# Mutating a nanobody against a Listeriaceae serine aminopeptidase S33 domain protein

Target, a serine aminopeptidase S33 domain-containing protein from Listeriaceae: MERVTFKNEAGLSLVGHFYAAPSKSIVIMTHGFLSNKSSSGRFDSFALKLQQNGYNVLTYDCGGYGESDDTAIHFDKQVTDLQAAKQFSQSLGMERFAYWGHSLGGRLSLACYQDDIDTMVLTGPVTGAIFYQHVDYFSQEQITQCECNGSMIFYVDDPWRSEIVLDKQMLTDFDTMDQQATLAGVHCPVLIIHGTKGALEQELAQITKQGLNLFPEGSKLIELDGADHGFMEQLDEIETLGLHWLHQQFALQ

Starting nanobody: QVQLVESGGGLVQAGGSLRLSCAASGSNFRQYEIGWYRQAPGKQRDFLAVISNRGIAQYADSVKGRFTISRDNAKNTAYLQMNSLKVEDTAVYYCAAESGLGDGKYYWGQGTQVTVSS

On the target, the site included an aromatic patch (Phe33, Tyr137, Phe138, Phe154), the stretch from Lys197 to Glu203, and the acidic Asp136, Asp157 and Asp228. The nanobody engaged it with all three CDRs and several framework residues. Numbering is sequential along each chain, with no antibody scheme applied.

All structures and outcomes were computed, not measured. Each design was compared with its parent, the best design up to that point.

## Gln31→Ile + Glu33→Val

The model predicted much poorer binding for this CDR1 pair. Ile31 packed on target Tyr137 and Phe154 but lacked the glutamine's hydrogen bond to the Tyr137 backbone. Glu33 had bonded to the backbone of target Ala199 and Leu200, whereas Val33 made no stable contact. The pose shifted, and the framework lost its hold on target Lys197. The missing hydrogen bonds probably mattered, and the parent was kept.

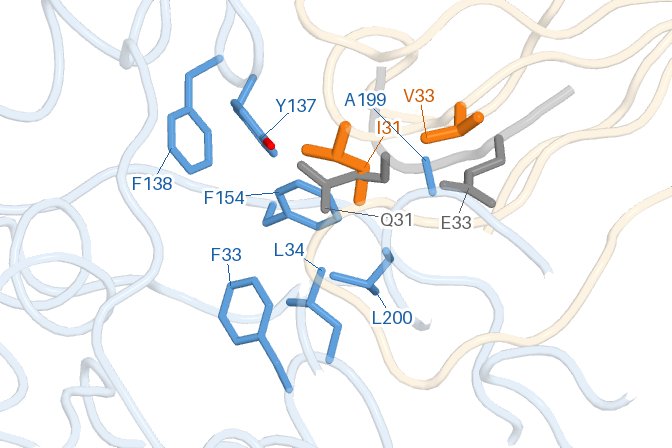
Gln31→Ile + Glu33→Val near target Tyr137, Phe154, Ala199 and Leu200, with old side chains gray, new ones orange and target residues blue. The close-ups each come from a single predicted structure, whose polar contacts are dashed; the text counts only contacts that most of the models share.

## Gln31→Arg + Gly100→Thr

With these mutations in place, predicted binding was stronger. Arg31 also gave up the glutamine's hydrogen bond, but lay against target Tyr137 and Phe154. In CDR3, Thr100 packed on target Leu200, which the glycine had only grazed. The pose shifted, and binder Arg54 gained a salt bridge to target Asp136. Neither mutation could be credited alone, and both were carried forward.

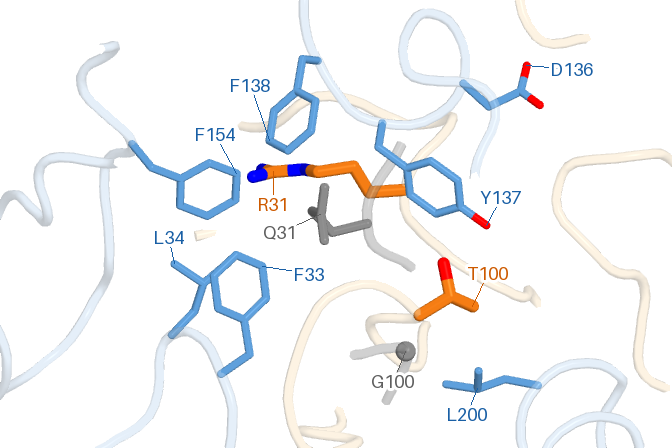
Gln31→Arg + Gly100→Thr with target Tyr137, Phe154 and Leu200.

## Tyr107→Asp

This CDR3 variant was expected to bind less well than the parent. Tyr107 had packed on target Asp157 and hydrogen-bonded to it, and Asp107 did neither. A short carboxylate was presumably a poor partner for another acid, so the tyrosine stayed.

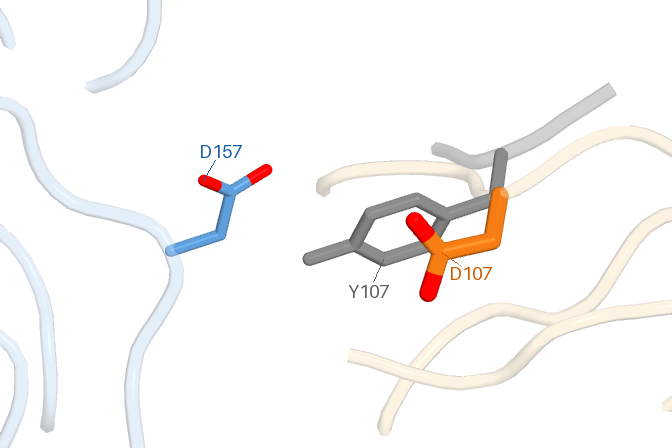
Tyr107→Asp beside target Asp157.

## Tyr106→Leu

On adopting Tyr106→Leu, the nanobody was predicted to hold the target more tightly. The CDR3 tyrosine had packed on and hydrogen-bonded to target Asp228, which the leucine scarcely reached. Binder Glu98 also lost a bond to the backbone of target Gly230. These contacts did not explain the gain, but the design became the parent.

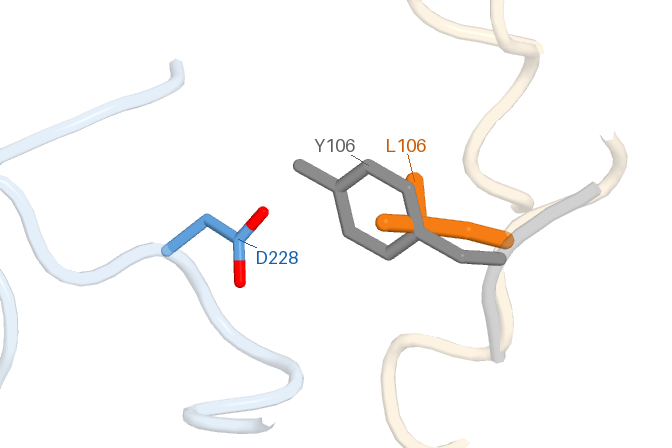
Tyr106→Leu beside target Asp228.

## Leu101→Trp

The model marked this mutation as a likely setback. Leu101, in CDR3, sat among target Phe33, Tyr132, Tyr137, Phe138 and Phe154. Tryptophan reached target Phe174 but lost Phe154, and neighboring binder Thr100 came off target Leu200. The indole seemed to fit this hydrophobic pocket less well, and leucine was retained.

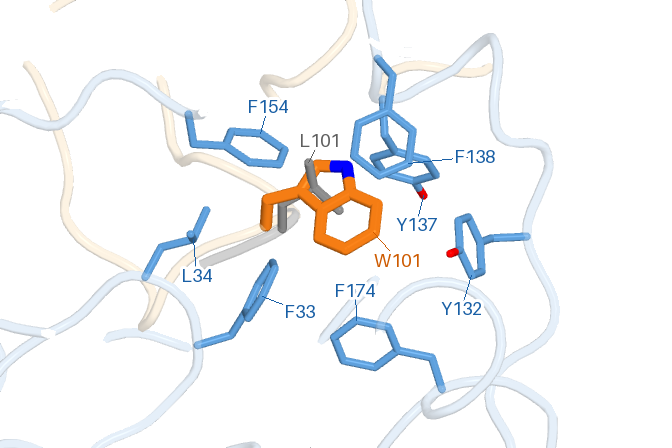
Leu101→Trp among target Phe33, Tyr132, Tyr137, Phe138, Phe154 and Phe174.

## Gly102→Asn

Modelled binding was essentially unaltered. The CDR3 glycine had made only glancing contacts, and asparagine added a hydrogen bond to the backbone of target Leu34. Next door, however, binder Asp103 lost its bond to target Ser40 and its packing on Arg42. Gains and losses may have cancelled, and the parent stood.

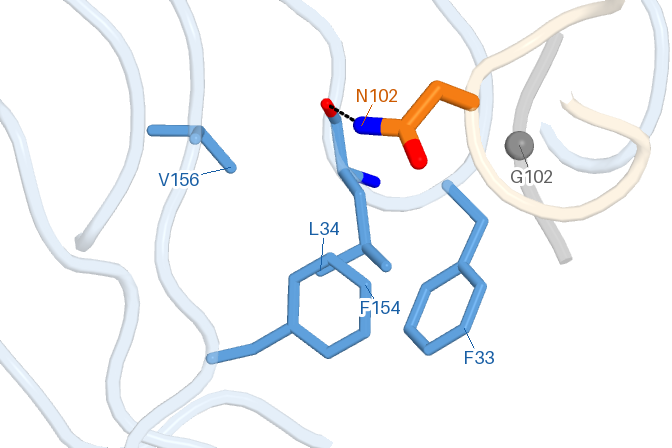
Gly102→Asn near target Phe33, Leu34 and Phe154.

## Asn28→Ile

With Ile28 in CDR1, computed binding was stronger than the parent's. Asn28 had by then been only skimming target residues Val135 to Ser139. Isoleucine packed on Phe138 and Ser139, plausibly replacing an underused amide with useful nonpolar contact. It was carried forward.

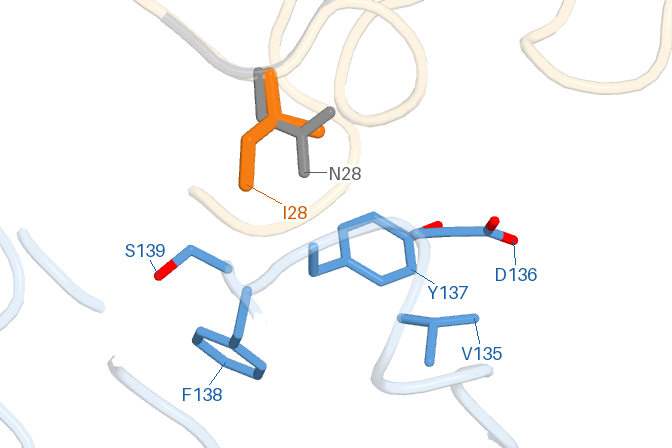
Asn28→Ile along target Val135 to Ser139.

## Leu101→Met + Leu106→Ile

Binding was expected to decrease with this CDR3 pair. Met101 kept target Phe33, Tyr137 and Phe138 but lost the leucine's contacts with Leu34, Tyr132 and Phe154. Ile106 stayed as marginal to target Asp228 as Leu106 had been. Binder Glu33 and Gln58 also lost bonds to the target backbone. Poorer pocket filling was the likelier cause, although it was not isolated, and both mutations were dropped.

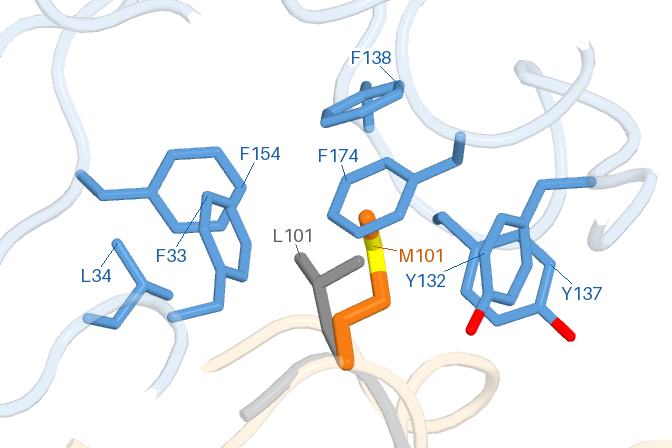
Leu101→Met among target Phe33, Leu34, Tyr132, Tyr137, Phe138 and Phe154.

## Gly102→Tyr

A tyrosine here was predicted to loosen the hold on the target. Unlike glycine, it packed on target Leu34 and Phe154, but binder Glu98 lost its bond to the backbone of target His229. Since asparagine had been tolerated, the ring's bulk may have strained CDR3. Glycine remained.

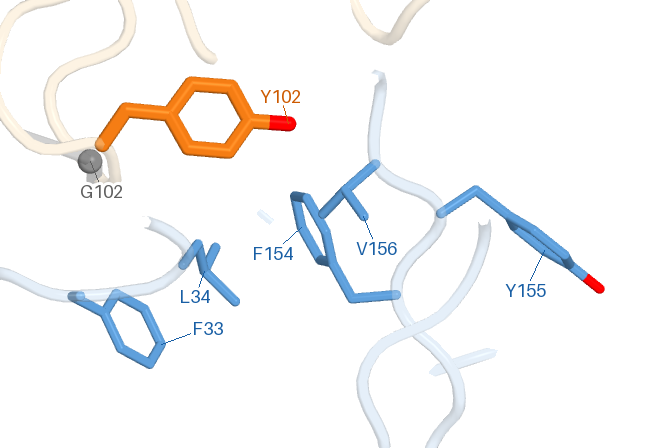
Gly102→Tyr near target Leu34 and Phe154.

## Gly104→Tyr

This CDR3 mutation was a large predicted setback. Gly104 had lain lightly against target His229 and Gly230, whereas tyrosine packed on target His102, Ser103 and His229. Elsewhere, binder Arg30 lost a salt bridge to target Asp136, and binder Thr100 a backbone bond to target Tyr132. The loop probably needed glycine's small size or conformational freedom, and the parent was kept.

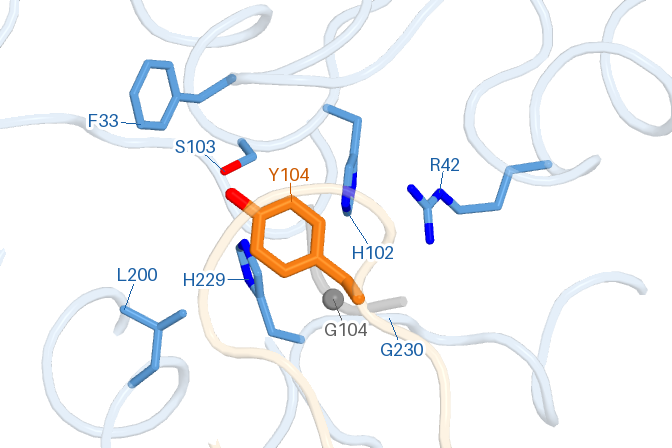
Gly104→Tyr against target His102, Ser103 and His229.

## Ile28→Asn + Ser99→Asp

The model reported improved binding for this pair. The restored Asn28 traded packing on target Phe138 and Ser139 for a hydrogen bond to the Tyr137 backbone, while binder Arg31 withdrew from target Tyr137 and Phe154. In CDR3, Ser99 had brushed target Leu200, and Asp99 made no lasting contact. Binder Asn53 and Glu98 gained bonds to the backbone of target Asp136 and Gly230, respectively. Asp99 may have acted indirectly, but the two effects could not be separated. This became the parent.

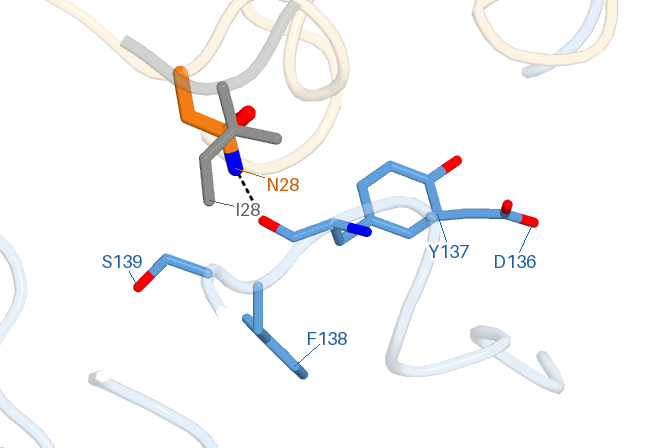
Ile28→Asn beside target Asp136, Tyr137, Phe138 and Ser139.

## Ser52→Gly + Ile56→Lys

With both CDR2 mutations in place, predicted binding was about the same. Position 52 stayed at the fringe of target Ala199. Lys56 packed on Ala199, which isoleucine had hardly met, and hydrogen-bonded to target Gln202. Binder Glu33 and Lys105 meanwhile lost packing on target Gly198 and Ser40, respectively, perhaps offsetting this. The parent was unchanged.

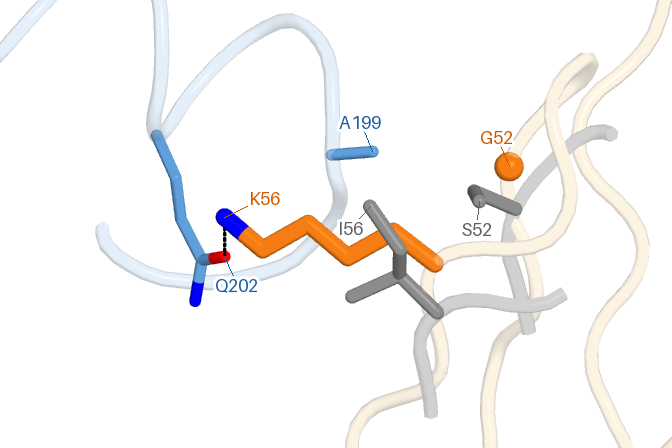
Ser52→Gly + Ile56→Lys near target Ala199 and Gln202.

## Ile56→Val

This variant was expected to stay level with the parent. Shortening the side chain removed only a faint contact with target Ala199, suggesting that position 56 contributed little. Isoleucine stayed.

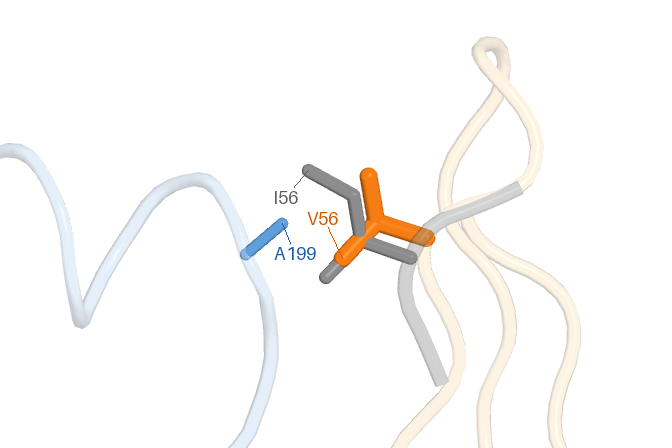
Ile56→Val near target Ala199.

## Glu33→Leu

Adopting leucine here left the target held far more weakly in the model. Leu33 packed on target Ala199 and Leu200 but could not reproduce the glutamate's hydrogen bonds to their backbone. Binder Tyr37 also lost its bond to target Lys197. The carboxylate probably suited the backbone amides at the start of a helix, in keeping with the earlier loss in the valine-containing pair. Glutamate was retained.

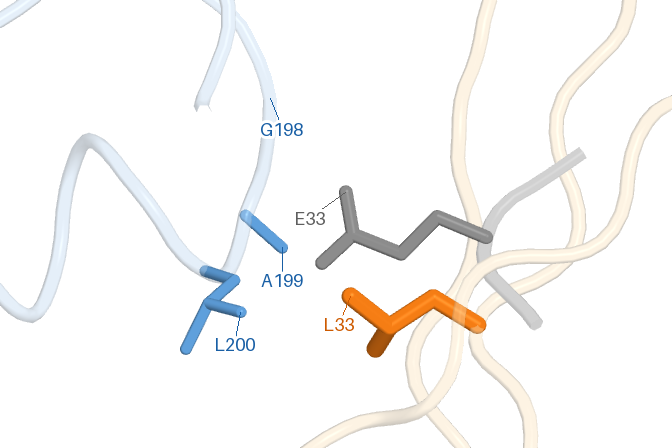
Glu33→Leu against target Gly198, Ala199 and Leu200.

## Gly104→Thr + Lys105→Tyr

This CDR3 pair was predicted to be a major setback. Thr104 pressed on target His229 and Gly230, where glycine had been a light presence. Tyr105 lost the lysine's salt bridge to target Asp157 and most of its contact with Ser40. Crowding, loss of the charge pair or both could have been responsible, and neither mutation was kept.

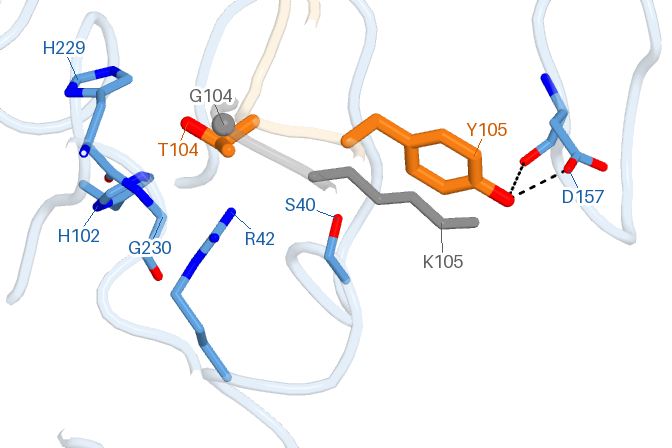
Gly104→Thr + Lys105→Tyr near target Ser40, Asp157, His229 and Gly230.

## The final design and the target's preferences

The best design came from Ile28→Asn + Ser99→Asp and differed from the start by Gln31→Arg + Ser99→Asp + Gly100→Thr + Tyr106→Leu. Its interface was modelled with confidence, and it was predicted to bind far better than the starting nanobody.

Final sequence: QVQLVESGGGLVQAGGSLRLSCAASGSNFRRYEIGWYRQAPGKQRDFLAVISNRGIAQYADSVKGRFTISRDNAKNTAYLQMNSLKVEDTAVYYCAAEDTLGDGKLYWGQGTQVTVSS

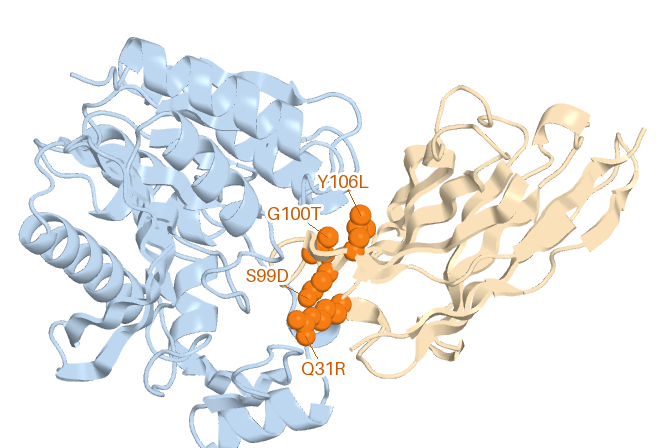
The final complex, with the target pale blue, the binder pale orange and side chains that differ from the start as orange spheres.

The predictions favored a leucine at binder position 101 in the target's aromatic pocket, with Glu33 bonding to the backbone of target Ala199 and Leu200. They favored hydrogen-bond donors facing target Asp157: Tyr107 and, less certainly, the positively charged Lys105. Around this core, binder Asp103 paired with target Arg42, Thr100 covered target Leu200, and Tyr37 and Phe47 held target Lys197, although their individual worth was not tested.

Binder position 104 did best as glycine, 102 tolerated glycine or asparagine, and 106 preferred leucine to tyrosine. Position 56 was permissive, and the choice at 28 appeared to depend on context. The changes to avoid, by these predictions, were a hydrophobe at 33, an acid at 107 and large aromatics at 101, 102 or 104, even where they added contacts.